# An antibody Fv against a bacterial acylphosphatase

The target is an acylphosphatase from an unclassified Elusimicrobiota bacterium, possibly one domain of a longer protein.

Target sequence: MLKYRIIVTGRVQGIGYRYFVVNAAKKYCITGWVRNLLSEQVEALAEGEEADINDFLEYIKTKHPYALVKNVTCSKSEIKKPEFSDFRVNF

Starting Fv: VH: QVQLQQSAAELARPGASVKMSCKASGYIFAGQLIHWIKQRPGQGLEWIGYIFALFDLIEYNQKFRDKTTLTADKSSSTAYMQLSSLTSEDSAVYYCARFLFEIEVLDYWGQGTLVTVSA VL: QAVVTQESALTTSPGETVTLTCRSSTGKVVTGDSVNWVQEKPDHLFTGLIGGASNRVPGVPARFSGSLIGDKAALTITGAQTEDEAIYFCALRVEDDYVFGGGTKLTVL

The two are predicted to dock like this:
Amino acid sequence: MLKYRIIVTGRVQGIGYRYFVVNAAKKYCITGWVRNLLSEQVEALAEGEEADINDFLEYIKTKHPYALVKNVTCSKSEIKKPEFSDFRVNF
Amino acid sequence: QVQLQQSAAELARPGASVKMSCKASGYIFAGQLIHWIKQRPGQGLEWIGYIFALFDLIEYNQKFRDKTTLTADKSSSTAYMQLSSLTSEDSAVYYCARFLFEIEVLDYWGQGTLVTVSA
Amino acid sequence: QAVVTQESALTTSPGETVTLTCRSSTGKVVTGDSVNWVQEKPDHLFTGLIGGASNRVPGVPARFSGSLIGDKAALTITGAQTEDEAIYFCALRVEDDYVFGGGTKLTVL
């Protein structure tokens, strides 16, 4: 089980992108959270199996019709069990 | 010219269901949230939930999860809320409101739909 | 469940500055709580004023401003006018829920 810290850069604020990410997390059984950064980026913490996180990442890069995702950076670590029971928007 | 037009008042008996509508105009309906809010006389406001029609993403206040069903029809720019298993506690005015992502605000509200539940 | 507390009533006069507050039972109100301020005028006329704690809705007069002060959210009306007499609700996002305060009745005499 992995934990990814994800930074999404691009035109991704003010269009419901965080709510779209919540929907994607439910679809791929991902727990964690998503928030806007002051740098006009979106940050997410995603917990799950590697295959599910990879599918989640591909979905959030490509499937919001109003987003322009320019770059996604990730850092990962191994975890024994999830710290979160759901996936939520943090404000 | 953003407008949310809600359906007419409902009179129902205990145990019945009612379904009300919220027709949006003046903006791209699917691109913003529609929230639903309950107001009982003298009781202030209670958040029910929201729908993001673009992704059919629905969130409920847990208190209302078994009471309410939120849906939307993107082609008619209309959000719906169904109340089930009505009791006197469901007698209230129900509002829809737009949540505008850009500034994170419930900016435009419908006029409300009065639901009266009586035996 | 979280409780959001507002003053039940405030009285001010035209030209005065008045501040309405919004407190959470869960602790300090922060930017992430997505504070909303909503005005209710007679016959259930609701209008959004402020979102995201401080973002004014276009068309709302500049005398309305939102901020975070100490542990609370605040709505400040700088130079109150008689048409500002209304009920003002705040709402906070707490975990999965939006929670409304009880509303503040503002009287302008």

The site spans a helical stretch from R18 to K26, the G14–G16 loop before it, and nearby loops carrying P65, Y66 and R88–F91. Binder residues are marked HC (heavy chain) or LC (light chain), and unmarked residues are the target's. Numbering is sequential along each chain, not by an antibody scheme.

All structures and binding effects here are computed, not measured in a laboratory. Each candidate is compared with its parent, the best design so far.

## HC L33→G/F55→W/F99→Y

Think of this combination as a large downgrade to predicted binding. In the parent, HC L33 rests against Y19, HC F99 grazes it, and HC F55 lies on F20, H64 and P65. The candidate has no reliable pose, so lost packing and crowding by larger side chains are only possible causes.

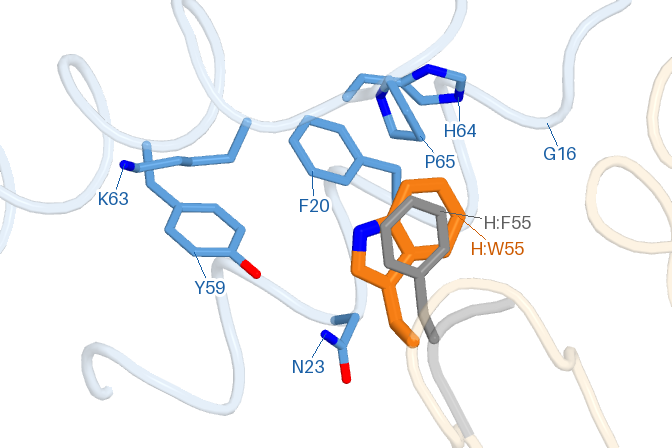
HC F55→W near F20, N23, H64 and P65, with the old side chain gray, the new one orange and target residues blue. Here and below, any dashes link polar atoms that lie close in one sampled model; the text goes by what most predictions agree on, which may be fewer bonds.

## HC I28→V/L33→E/Y50→F

If you make these mutations, predicted binding falls sharply. HC I28 only brushes Y66, whereas HC L33 and HC Y50 both press on Y19. No dependable pose emerges. A carboxylate against an aromatic ring may be costly, but that change is not isolated.

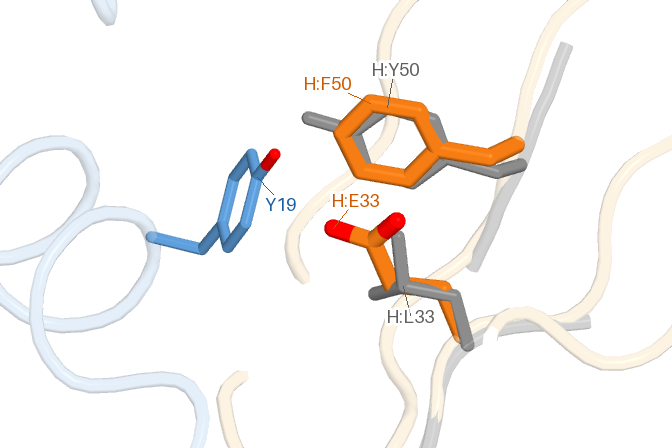
HC L33→E/Y50→F beside Y19.

## HC F52→Y and LC D33→H/E95→P

This variant is predicted to bind the target better. HC Y52 keeps the old ring's contact with Y19 but leaves G16, and LC H33 loses the aspartate's faint touch on F91. LC P95 exchanges a salt bridge to R88 for light contact along R88–F91.

Elsewhere, HC F55 gains N23, HC L57 shifts from N23 to V22 and K26, and HC L54 leaves P65. No single mutation can take the credit, and all three enter the new parent.

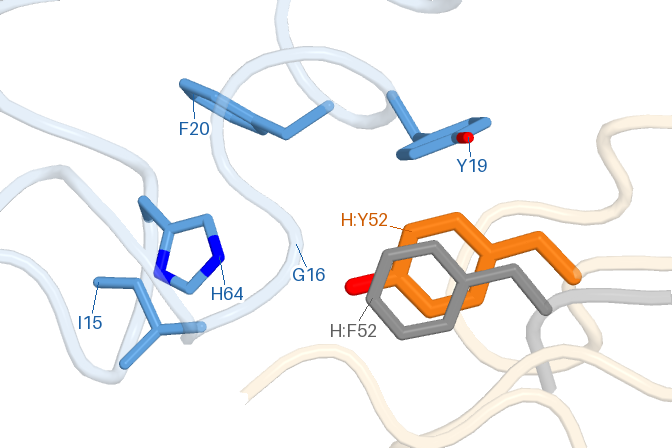
HC F52→Y near I15, G16, Y19 and F20.

## HC Y50→I/E59→Y and LC R93→F

This candidate versus the parent: much weaker in the prediction. HC I50 still meets Y19, but HC Y59 trades the K26 salt bridge for packing against V22, which HC L57 gives up. LC F93 contacts V89 instead of F91. The new nonpolar contacts apparently fail to repay what is lost, and the parent stays.

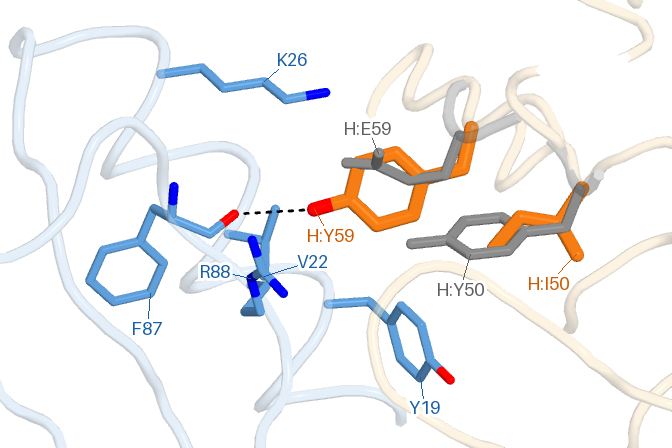
HC E59→Y/Y50→I near Y19, V22 and K26.

## HC L57→V and LC V94→Y/D96→T

If these mutations go ahead, the parent is expected to remain by far the better binder. HC L57 spans Y19, V22 and K26, while the shorter valine reaches only N23. LC Y94 skims F91 as valine did, and LC T96 stays against R88 without the salt bridge. Reduced coverage of the helix is a plausible cause, though not an isolated one.

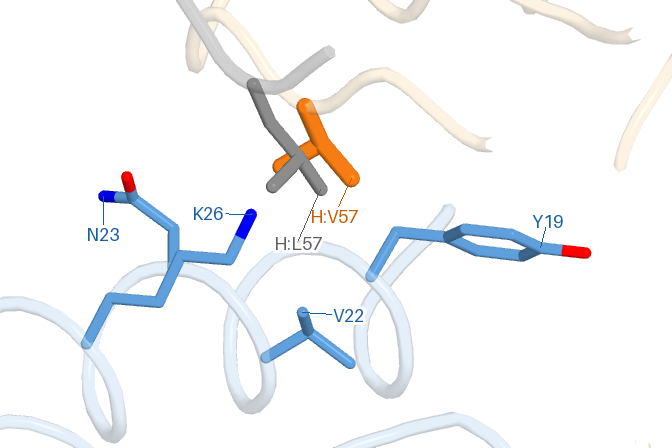
HC L57→V beside Y19, V22, N23 and K26.

## LC P95→G

Engineered into the parent, this mutation loosens predicted binding. Proline brushes all of R88–F91, and glycine only R88. LC D96 also loses its salt bridge, and HC L57 lets go of V22 and K26. Proline's ring restricts the backbone, so it may hold CDR-L3 in a shape that helps seat both chains.

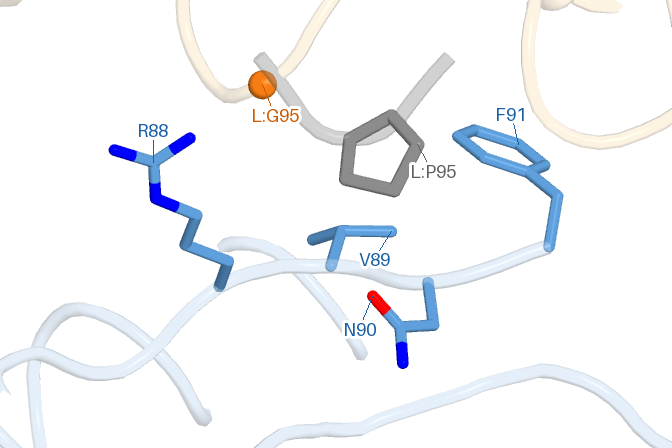
LC P95→G alongside R88–F91.

## HC F99→L/F101→V and LC S34→I

Think of this set as a major setback for modelled binding. The HC F101 ring covers G14, I15, G16 and Y19, but valine retains only G16. HC L99 loses a marginal contact with Y19, LC I34 keeps serine's contact with F91, and the bridge from HC E59 to K26 disappears. Glycines leave backbone exposed, a surface that probably suits a broad, flat ring.

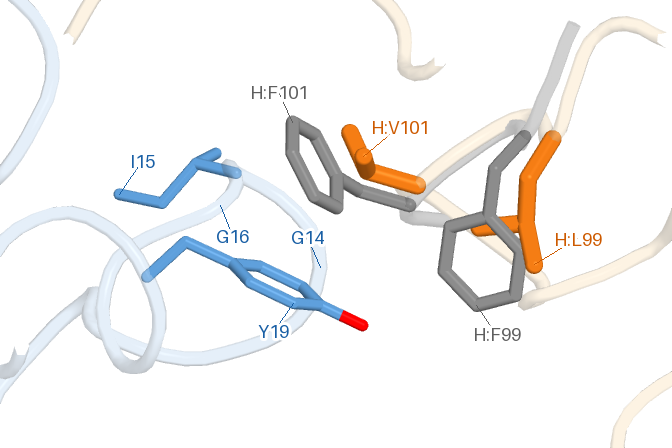
HC F101→V/F99→L near G14–G16 and Y19.

## HC E104→S

If you make this mutation, computed binding goes down. Glutamate forms a salt bridge with R18, whereas the short, neutral serine makes no lasting target contact. HC L54 regains P65 without making up the difference. As a lone change, this argues that the charge pair is useful.

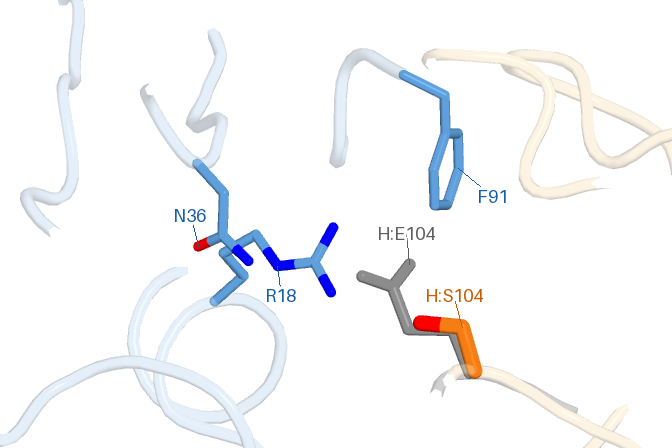
HC E104→S near R18, N36 and F91.

## HC I58→W

The HC I58→W variant is predicted to bind less well. Isoleucine has no consistent target contact, and tryptophan only grazes K26, while neighbouring HC E59 loses its bridge to that lysine. The bulky ring may disturb CDR-H2 while offering little in return.

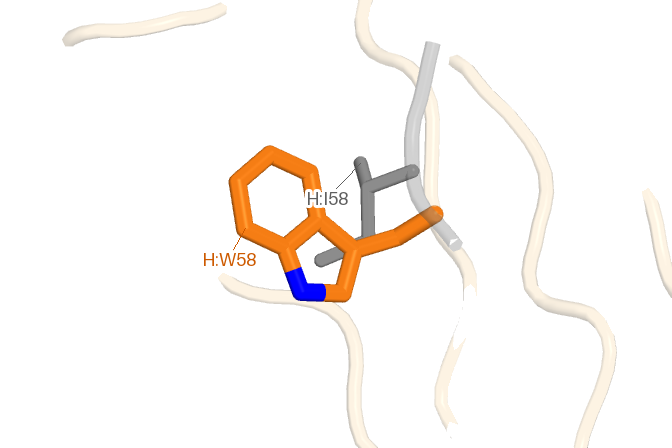
HC I58→W, with no target residue close enough to be drawn.

## LC P95→V

LC P95→V versus the parent: weaker, as modelled. Like glycine, valine keeps only a touch on R88. HC Y52 gains a hydrogen bond to the I15 backbone and HC L54 meets P65 and Y66, but HC F55 leaves N23 and HC L57 leaves V22 and K26. A similarly sized nonpolar side chain does not replace proline, again suggesting that backbone shape matters.

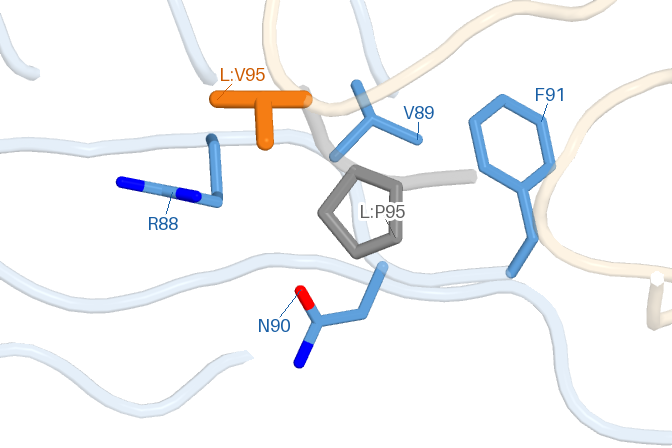
LC P95→V alongside R88–F91.

## HC F99→L and LC S34→I/R93→Y

If this trio goes ahead, the parent is predicted to stay the better binder. HC L99 still skims Y19 and LC Y93 keeps contact with F91, but LC I34 slips from F91 to graze R18, and HC L57 loses V22. The drop is smaller than when the same HC L99 and LC I34 accompany HC F101→V, which hints that the HC F101 ring matters.

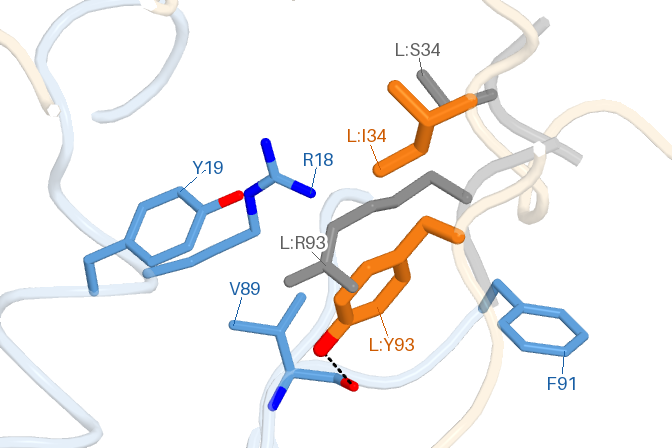
LC R93→Y/S34→I near R18, Y19, V89 and F91.

## HC Y50→R

Engineered into the parent, HC Y50→R greatly weakens predicted binding. Tyrosine lies against Y19, and with arginine the complex cannot be placed with confidence. A long, charged side chain probably fits poorly in this largely nonpolar cluster.

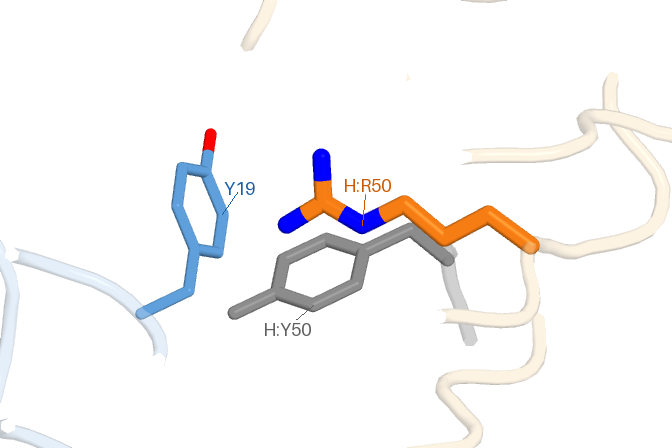
HC Y50→R beside Y19.

## HC E59→D/E102→D and LC P95→T

Think of these mutations as a steep downgrade to expected binding. HC D59 keeps its charge but, one carbon shorter, no longer reaches K26. HC D102 brushes G14 as before. LC T95 retains only R88, and the heavy-chain contacts shift much as they do with valine there. The missing bridge and missing proline may both contribute.

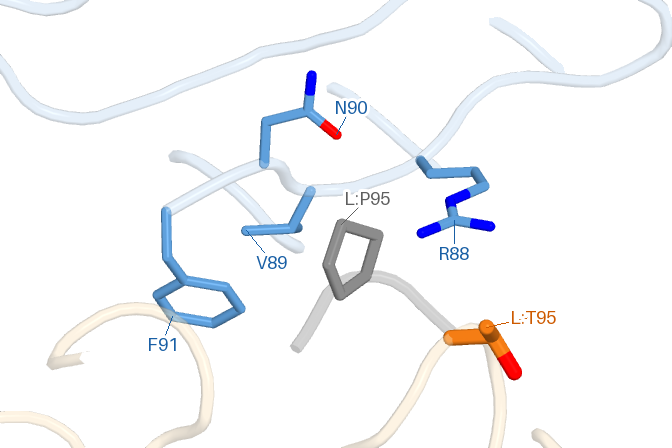
LC P95→T alongside R88–F91.

## HC F101→Y

If you add this single hydroxyl, predicted binding drops steeply. Phenylalanine fits against G14–G16 and Y19, but tyrosine yields no trustworthy pose. The site may lack room, or a hydrogen-bonding partner, at the tip of the ring.

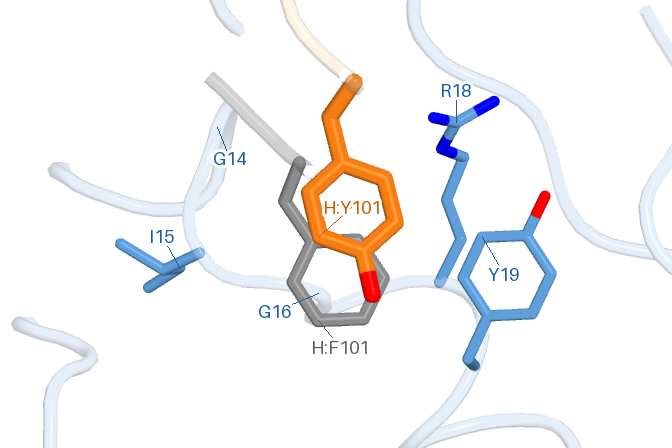
HC F101→Y near G14–G16, R18 and Y19.

## LC D96→G

The LC D96→G variant is predicted to bind the target better. Aspartate lies against R88 and forms a salt bridge, while glycine merely grazes it. LC P95 now sits firmly on F91, although LC R93 comes close to the like charge of R18. Glycine may let the loop settle around the proline, repaying the lost bridge. This candidate becomes the parent.

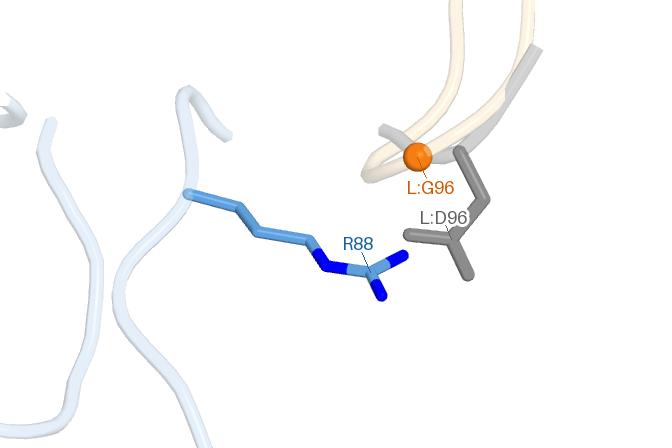
LC D96→G beside R88.

## HC I28→T/E104→D and LC S34→D

This candidate versus the parent: far weaker in the model. HC 28 stays clear of the target, and HC D104 preserves the bridge to R18. LC D34 adds another bridge to R18 but abandons F91. LC R93 no longer crowds R18, yet loses a hydrogen bond to Y19, and LC P95 loses N90. Extra charge pairing apparently does not offset these losses, so the parent stays.

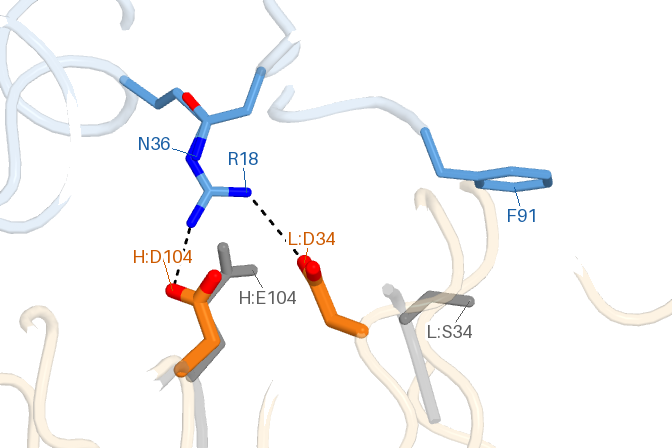
HC E104→D and LC S34→D near R18, N36 and F91.

## What this target asks of a binder

The best design carries HC F52→Y and LC D33→H/E95→P/D96→G. It is predicted to bind far better than the starting Fv, with moderate confidence in the modelled interface.

Final sequence: VH: QVQLQQSAAELARPGASVKMSCKASGYIFAGQLIHWIKQRPGQGLEWIGYIYALFDLIEYNQKFRDKTTLTADKSSSTAYMQLSSLTSEDSAVYYCARFLFEIEVLDYWGQGTLVTVSA VL: QAVVTQESALTTSPGETVTLTCRSSTGKVVTGHSVNWVQEKPDHLFTGLIGGASNRVPGVPARFSGSLIGDKAALTITGAQTEDEAIYFCALRVPGDYVFGGGTKLTVL

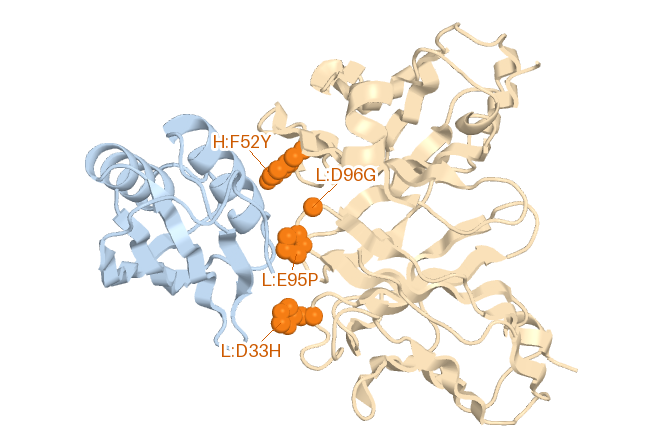
The whole final complex, with the target pale blue, the binder pale orange and side chains that differ from the start as orange spheres.

The predictions favor aromatic and aliphatic side chains around Y19, supplied by HC L33, Y50, Y52, L57 and F101. HC 101 is best left as phenylalanine over the glycine-rich loop, while HC F55 covers F20 and N23 and HC L57 reaches along the helix. They also favor glutamate at HC 104 opposite R18, and proline then glycine at LC 95 and 96, with LC S34, R93 and P95 meeting F91.

They disfavor arginine at HC 50, a hydroxyl on HC F101, tryptophan at HC 58 and replacement of LC P95. Salt bridges need judging individually: both to R88 are given up as predicted binding improves, and a second to R18 does not rescue its candidate.